# A sheet against helices: designing a minibinder for a WXG100 protein

The starting design was an 86-residue minibinder that laid six strands across the helices of a WXG100 family type VII secretion target from Streptosporangiaceae. Its contacts were mostly hydrophobic, supplemented by salt bridges from glutamates to target arginines. Nothing was tested at the bench: all structures and effects on binding here are a model's predictions.

Target sequence: MSGPQDQVLIDWKSIRELAVLFDRLGDDVVRRKRAATSLGSAAGLVGGDEEGRAFAEWYTDGFDSLTGAMTRIAEKNFTWAGDLRDFDKLWDHLEHKIISTLPEIPDIPAPPIPQAPPRGVGA

Starting binder sequence: SDDDETESISFSASFEDGKPTMTLEITIEINGLTFVIIFTLDSLEDGDHIVIAELEVLDDDDNVLLSMTYIEDQEQNSKTKITFYN

The predicted pose of the binder on its target:
Amino acid sequence: MSGPQDQVLIDWKSIRELAVLFDRLGDDVVRRKRAATSLGSAAGLVGGDEEGRAFAEWYTDGFDSLTGAMTRIAEKNFTWAGDLRDFDKLWDHLEHKIISTLPEIPDIPAPPIPQAPPRGVGA
Amino acid sequence: SDDDETESISFSASFEDGKPTMTLEITIEINGLTFVIIFTLDSLEDGDHIVIAELEVLDDDDNVLLSMTYIEDQEQNSKTKITFYN
Repeated sequence: MSGPQDQVLIDWKSIRELAVLFDRLGDDVVRRKRAATSLGSAAGLVGGDEEGRAFAEWYTDGFDSLTGAMTRIAEKNFTWAGDLRDFDKLWDHLEHKIISTLPEIPDIPAPPIPQAPPRGVGA
Repeated sequence: SDDDETESISFSASFEDGKPTMTLEITIEINGLTFVIIFTLDSLEDGDHIVIAELEVLDDDDNVLLSMTYIEDQEQNSKTKITFYN
């Protein structure tokens, strides 16, 4: 399937390990959402005036949006894990039957990625 | 379950040119892997927002095994990019 320039080495063990990794990522995101829930409270942040209440409302709404996104990315990780497992089962089927046509595999591009993901943000 | 897990959680909220942002950074070490996850909420001009999630998984030698960027708008439309290394 791949030429030397494309050297995509897909190992059946690697596909199963990727599925486990995506499940672990999803689980970790859910666990960390739960652990971070207290951070969404504005109870210690308001000054009791109009500006303080406006900030608290934004803070609470923003944190709810952020944790909602955490849930949705966790759900996507679980879906990707399931897709990888389905692909792995199909690959096992091909090995037993020597089928010449493969189904579409997940689109997993490999663009250049910087290694410094955290960007310091001060309060 | 293992007690080898370590965890750090950092949260910040700030204003920049009148546009508030929030950042939640999570680092987890478990079973010889390090997960670094950064969620950022940015406010848009019309009061809408986007959420950006950046995730890296590193091995014991700090080699990046996987990175992920996830972007979601106010209506929960999303785009995801995943990169596998090696």

Each variant was built from the best design so far, called the reference, and compared with it.

## Strand 6 and the middle of the sheet

The first variant changed binder phenylalanine 84 to tyrosine on strand 6, where the ring had rested against target Leu18 and Phe22. It scored far above the starting design and became the reference. The tyrosine kept only Leu18, while binder Met68 picked up target Phe22 and binder Ile37 reached target Val29. No hydrogen bond appeared for the added hydroxyl, so the benefit may have come from better seating of the sheet.

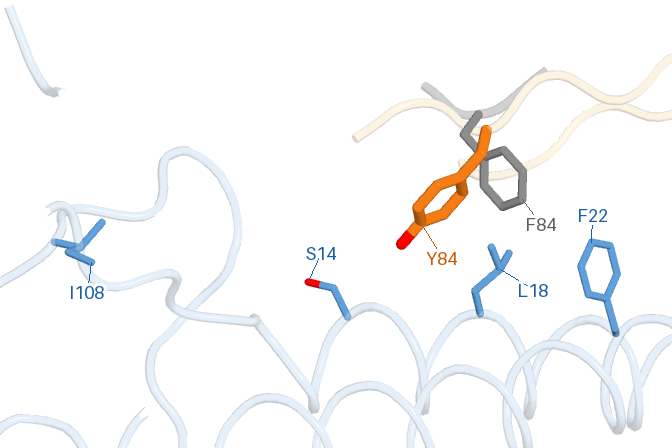
Binder phenylalanine 84 to tyrosine near target Leu18 and Phe22, with the old side chain gray, the new one orange and target residues blue. The close-ups each come from a single predicted structure, whose polar contacts are dashed; some don't hold up in repeat predictions, and the text doesn't count them.

Next, binder isoleucine 26 went to proline, leucine 41 to glycine and isoleucine 82 to leucine. They had touched target Arg32, Gly62, and Phe22 with Trp80, respectively. The combination was computed to be highly unfavorable, and no reliable binding arrangement emerged. Proline and glycine both tend to destabilize strands, a plausible cause, though the changes were not separated.

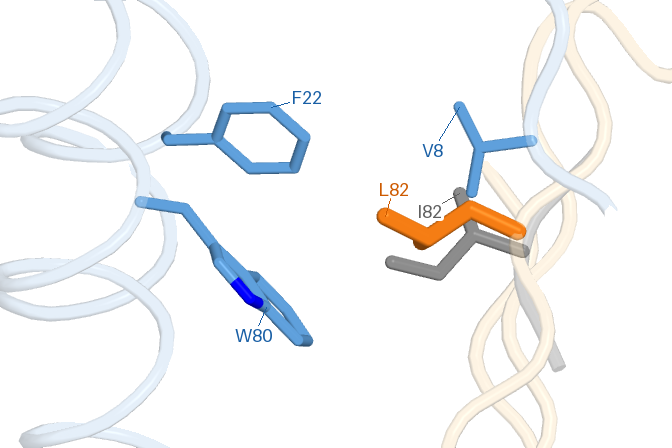
Binder isoleucine 82 to leucine near target Phe22 and Trp80.

Another variant took binder serine 14 to aspartate, leucine 24 to asparagine and isoleucine 37 to valine. The serine had grazed target Trp58, the leucine had met Leu66 and Met70, and the isoleucine Leu25 and Val29. It scored far below the reference, with its placement uncertain. Putting a polar amide into a hydrophobic patch while shortening another side chain could have undermined the central packing.

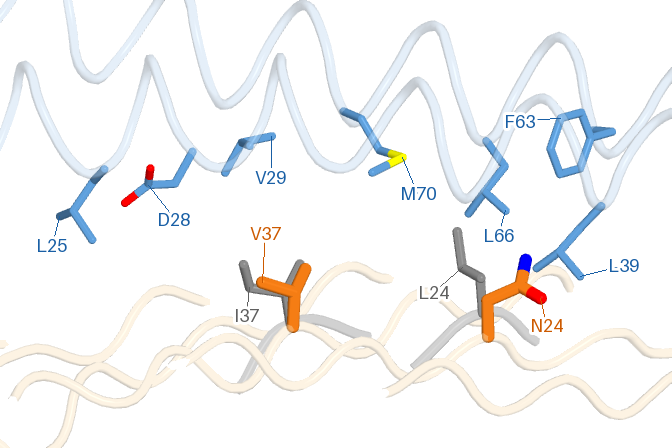
Binder leucine 24 to asparagine and isoleucine 37 to valine among target Leu25, Val29, Leu66 and Met70.

Binder histidine 49 to lysine, glutamine 74 to glycine and threonine 80 to isoleucine came together. The histidine had lain against target Ser65 and the threonine against Trp80, while the loop glutamine had no lasting partner. The result was a score far below the reference. The model could not place this binder confidently, leaving no contacts to explain why.

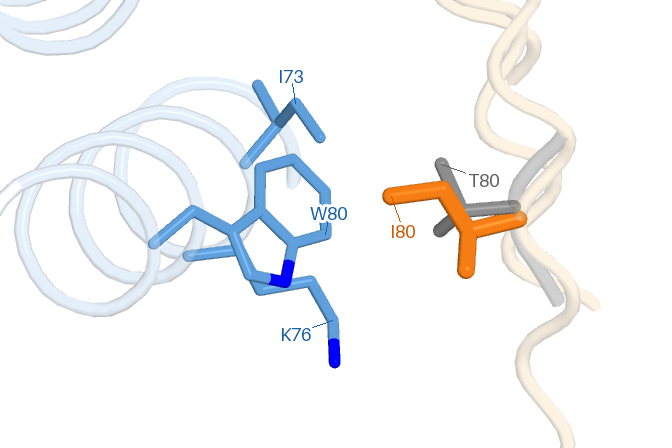
Binder threonine 80 to isoleucine, overlaid on the reference pose, near target Ile73, Lys76 and Trp80.

## Around the hydrophobic face

On strand 1, binder isoleucine 9, which only brushed target Arg32 and Ala36, was changed to methionine. This was computed to be strongly unfavorable. The methionine settled against target Ala35 and Ala36, but binder Leu24 lost target Leu66. The longer side chain may have bought peripheral contact at the expense of the center.

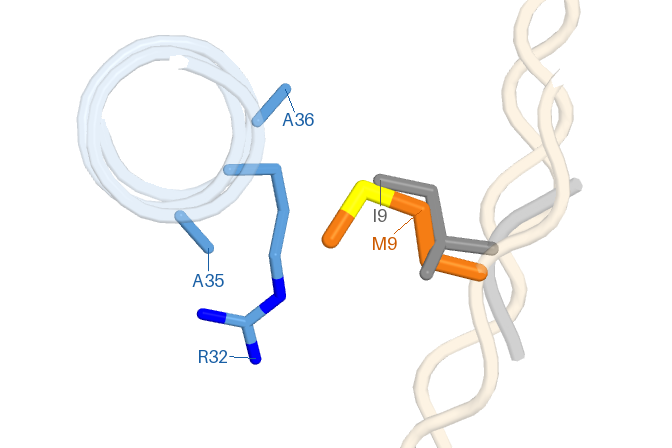
Binder isoleucine 9 to methionine beside target Arg32, Ala35 and Ala36.

The following variant changed binder proline 20 to valine, glutamine 76 to leucine and tyrosine 84 to phenylalanine. Their target partners had been Trp58, Arg72 and Leu18, respectively. It scored far below the reference and had no dependable pose. Undoing the earlier tyrosine probably contributed, although the other changes could also have mattered.

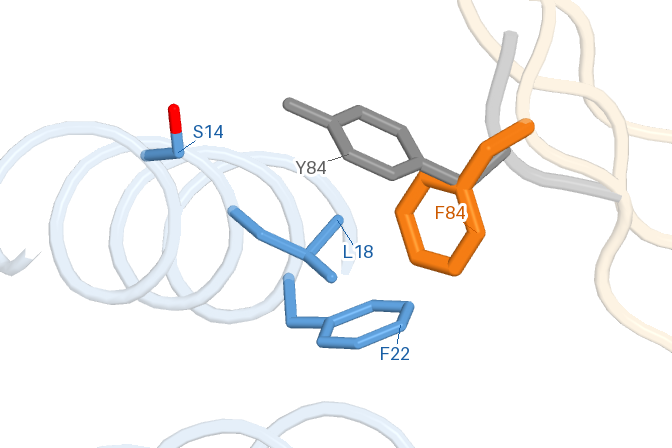
Binder tyrosine 84 to phenylalanine, overlaid on the reference pose, near target Leu18 and Phe22.

Binder methionine 68 to phenylalanine altered a strand 5 residue nestled among target Phe22, Ile73 and Trp80. The computed effect was very unfavorable. The ring kept Ile73 and Trp80 but missed Phe22. Binder Ile9 gained target Arg32, while binder Leu24 and Ile37 lost target Leu66 and Val29. Flexible methionine probably fitted this pocket in a way a rigid ring could not.

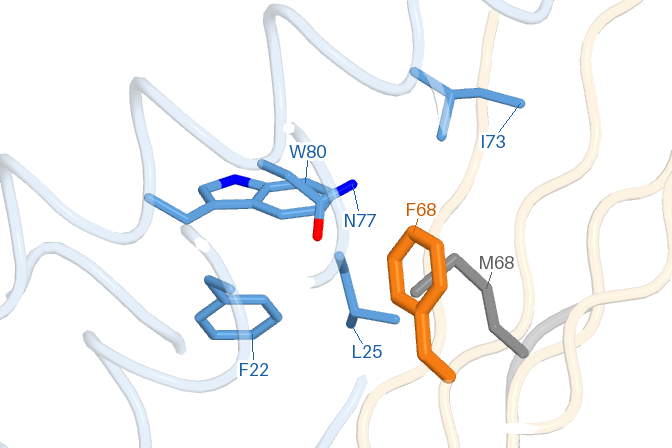
Binder methionine 68 to phenylalanine among target Phe22, Ile73 and Trp80.

Then came binder isoleucine 30 to threonine, histidine 49 to isoleucine and glutamine 76 to glycine. The first had made glancing contact with target Arg24, and the others had leaned on Ser65 and Arg72. This variant scored far below the reference, without a trustworthy pose. Glycine may have loosened strand 6, but no single cause could be identified.

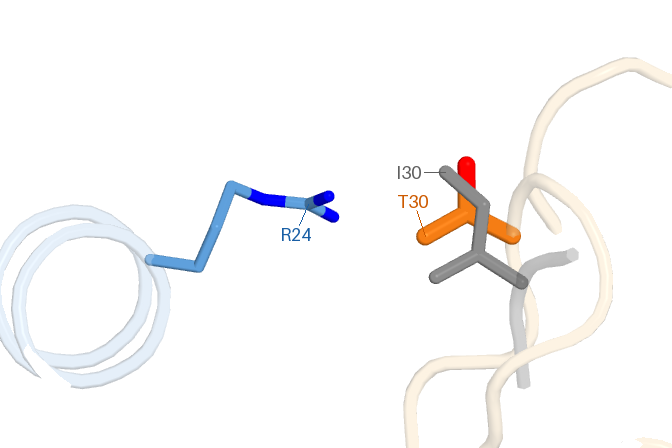
Binder isoleucine 30 to threonine beside target Arg24.

## The aromatic patch and the central strands

Binder phenylalanine 15, in a loop against target Ala54, Phe55 and Trp58, was changed to tyrosine. The variant scored below the reference. Tyrosine retained both aromatic partners but lost Ala54, suggesting that in this background the hydroxyl cost some packing without earning a hydrogen bond.

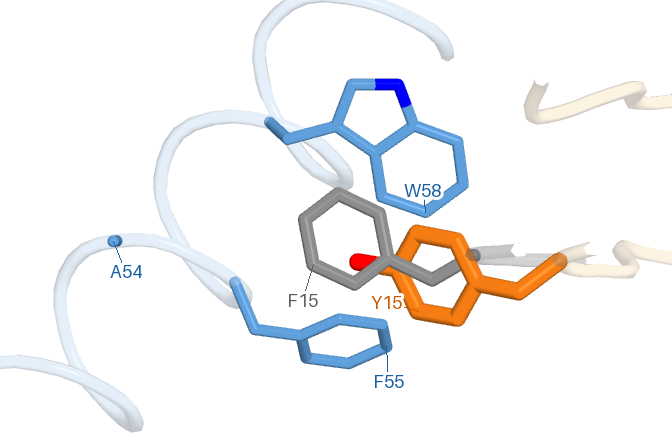
Binder phenylalanine 15 to tyrosine near target Ala54, Phe55 and Trp58.

The next changes were binder phenylalanine 11 to histidine, serine 43 to glutamate and tyrosine 84 to aspartate. The phenylalanine had contacted target Leu39, Tyr59 and Phe63, the serine had skimmed Trp58, and the tyrosine had covered Leu18. Together they were computed to be highly unfavorable. The binder shifted, its histidine and glutamate hydrogen bonding to target Tyr59 and Trp58, while the aspartate found no steady partner. Binder Leu41 gained target Leu66, but binder Leu24 lost it, binder Phe15 left target Trp58, and binder Glu5 lost its salt bridge to target Arg32. The new hydrogen bonds apparently could not repay these losses.

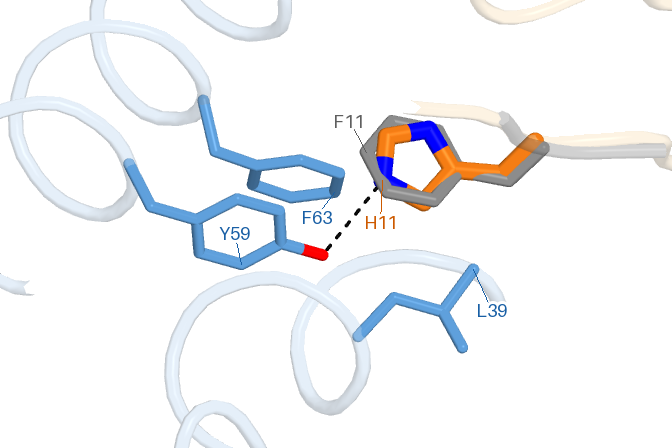
Binder phenylalanine 11 to histidine among target Leu39, Tyr59 and Phe63.

Binder phenylalanine 11 to leucine was then combined with phenylalanine 39 to arginine and valine 51 to tyrosine. The first had occupied the patch around target Tyr59, the second had spanned Val29, Leu66, Met70 and Ile73, and the valine had faced Ala69. The score fell far below the reference, and the pose was unresolved. Burying a charge among hydrophobic residues is a likely cause, as is crowding by the tyrosine.

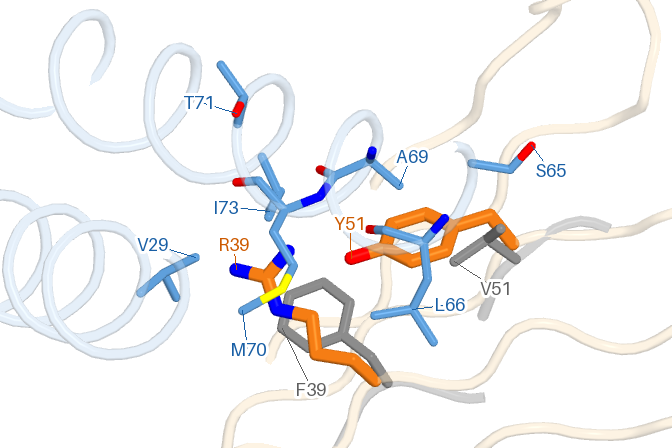
Binder phenylalanine 39 to arginine and valine 51 to tyrosine, overlaid on the reference pose, near target Val29, Leu66, Ala69 and Met70.

On strand 3, binder isoleucine 37 to tyrosine replaced a residue lying against target Leu25 and Val29. It was computed to be unfavorable. The tyrosine kept both partners and hydrogen bonded to target Asp28, but binder Leu55 lost target Leu25. The larger ring may have disturbed its neighbors enough to offset the new bond.

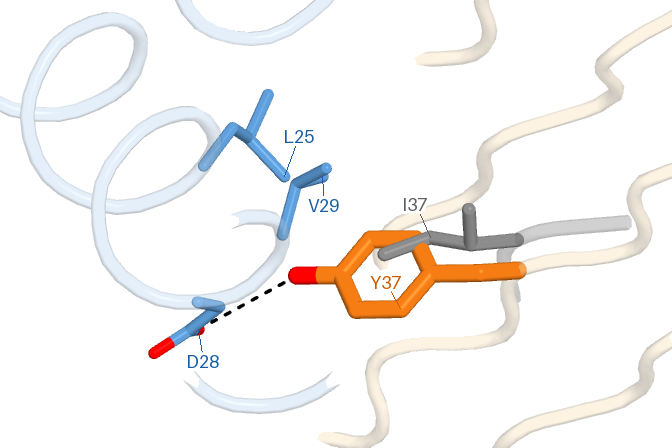
Binder isoleucine 37 to tyrosine beside target Leu25, Asp28 and Val29.

Binder phenylalanine 15 to tyrosine and isoleucine 37 to tyrosine, at the target's Trp58 and Leu25 patches, were next joined by glutamine 76 to glycine, opposite target Arg72. This set scored far below the reference. The tyrosines made the same contacts as they had separately, but glycine left Arg72, and binder Leu24 lost target Leu66. Removing the glutamine may have deepened the penalty, though that change was never tested alone.

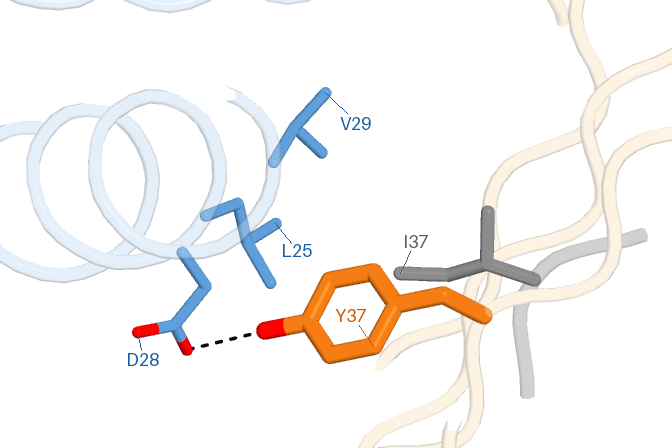
Binder isoleucine 37 to tyrosine with target Leu25, Asp28 and Val29.

Another set comprised binder phenylalanine 39 to methionine, leucine 41 to glutamine and glutamine 76 to tyrosine. These had touched the target's central patch around Met70, its Gly62 and its Arg72, respectively. The computed effect was strongly unfavorable. Methionine gained target Ala69 but gave up Val29 and Ile73, the new glutamine hydrogen bonded to Ser65, and tyrosine stayed against Arg72. Binder Ala13, Phe15 and Met22 lost target Tyr59, Phe55 and Phe63, hinting that the aromatic patch had loosened.

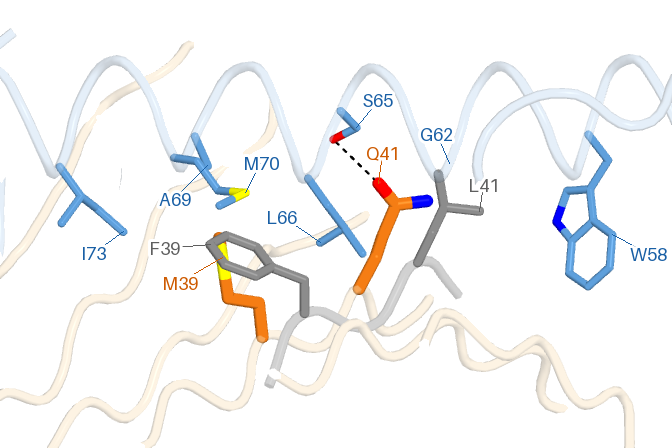
Binder phenylalanine 39 to methionine and leucine 41 to glutamine near target Gly62, Ser65, Leu66 and Met70.

## The binder's tail and the helix bearing target Arg72

Binder isoleucine 71 to threonine, glutamine 76 to glycine and asparagine 86 to aspartate were tried together. The isoleucine had no stable target contact, the glutamine had met target Arg72, and the asparagine had just reached Ser14. The variant scored far below the reference and could not be docked with confidence. Every variant carrying this glycine fared similarly, which made it a suspect without isolating it.

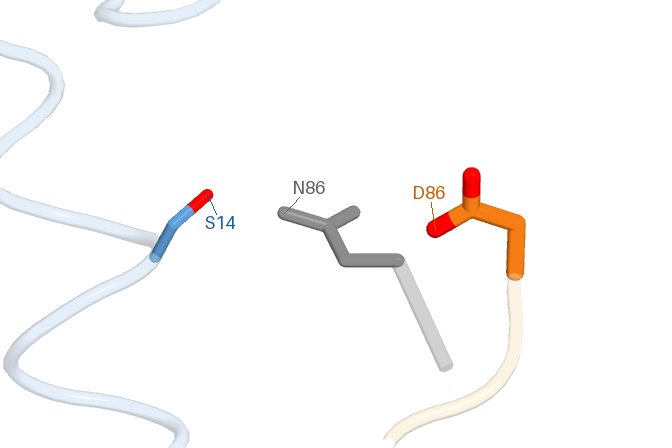
Binder asparagine 86 to aspartate, overlaid on the reference pose, near target Ser14.

Binder valine 51 to isoleucine added a single carbon opposite target Ala69. That change was computed to be very unfavorable. Isoleucine also reached target Ser65 and Leu66, and binder Leu41 gained Leu66, but binder Phe11, Met22 and Leu24 lost target Leu39, Phe63 and Leu66. Extra bulk here probably propped the sheet away from the helices.

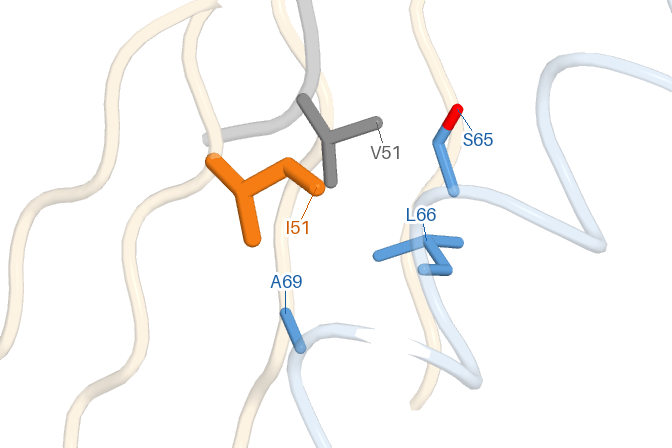
Binder valine 51 to isoleucine against target Ser65, Leu66 and Ala69.

Binder phenylalanine 15 to tyrosine and isoleucine 37 to tyrosine, at the target's Trp58 and Leu25 patches, returned with tyrosine 85 to asparagine, a loop position with no steady target contact. This variant scored above the reference and replaced it. Binder Tyr15 lay against target Phe55 and Trp58, Tyr37 again hydrogen bonded to target Asp28, and Asn85 stayed free. Binder Phe35 and Val57 gained target Leu21, while binder Phe39 lost target Ile73 and Val57 lost Leu25. Since each tyrosine had been unfavorable alone, the gain seemed to depend on the combination, and the contacts did not reveal the asparagine's role.

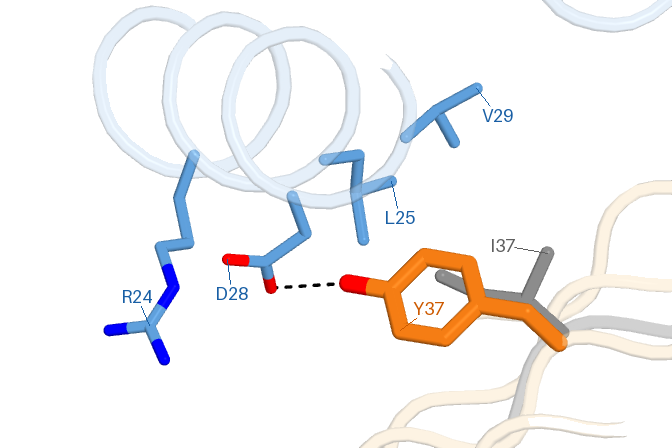
Binder isoleucine 37 to tyrosine among target Arg24, Leu25, Asp28 and Val29.

Binder glutamine 76 to asparagine shortened the side chain resting on target Arg72. It scored below the new reference. Asparagine kept that contact and added a hydrogen bond, but binder Glu5 lost its salt bridge to target Arg31. A small shift of the whole binder might explain that distant loss.

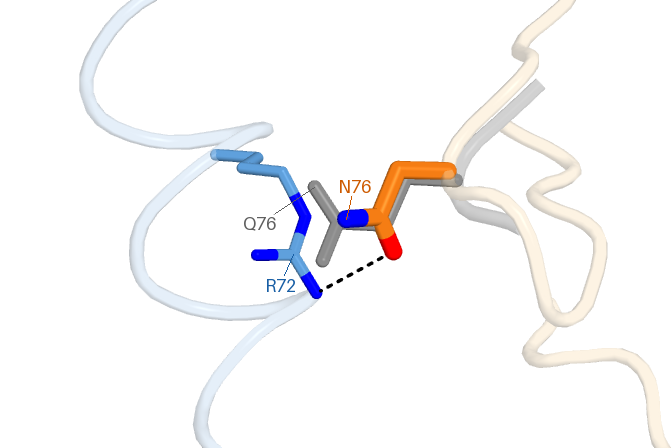
Binder glutamine 76 to asparagine beside target Arg72.

## What the target asks of a binder

The best design carried binder Tyr15, Tyr37, Tyr84 and Asn85. It scored far above the start, with a confidently predicted interface.

Final binder sequence: SDDDETESISFSASYEDGKPTMTLEITIEINGLTFVYIFTLDSLEDGDHIVIAELEVLDDDDNVLLSMTYIEDQEQNSKTKITYNN

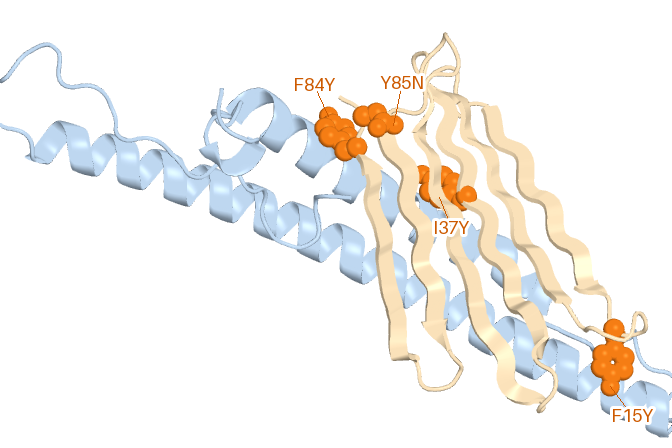
The final complex, with the target pale blue, the binder pale orange and side chains that differ from the start as orange spheres.

The predictions favored a closely fitted hydrophobic sheet. At its center, binder Leu24 and Phe39 covered target Leu66 and Met70, and losing the contact between binder Leu24 and target Leu66 repeatedly accompanied large declines. Binder Phe11, Tyr15 and Met22 supplied rings and a flexible chain for the target's aromatic patch of Phe55, Trp58, Tyr59 and Phe63. Toward the other end, the model preferred flexible methionine at binder position 68, against target Phe22 and Trp80, and tyrosine at 84, against target Leu18. Small valine suited position 51, opposite target Ala69.

Around this core, the favored design kept binder Glu5, Glu7 and Glu72 paired with target Arg31, Arg32 and Arg72, and retained binder Gln76. Binder Tyr37 reached target Asp28, but was favored only alongside Tyr15 and Asn85.

The predictions argued against extra bulk at binder positions 9, 51 and 68 and, less directly, against buried charge or proline and glycine in the strands. A new hydrogen bond or contact seldom paid off when packing elsewhere was lost.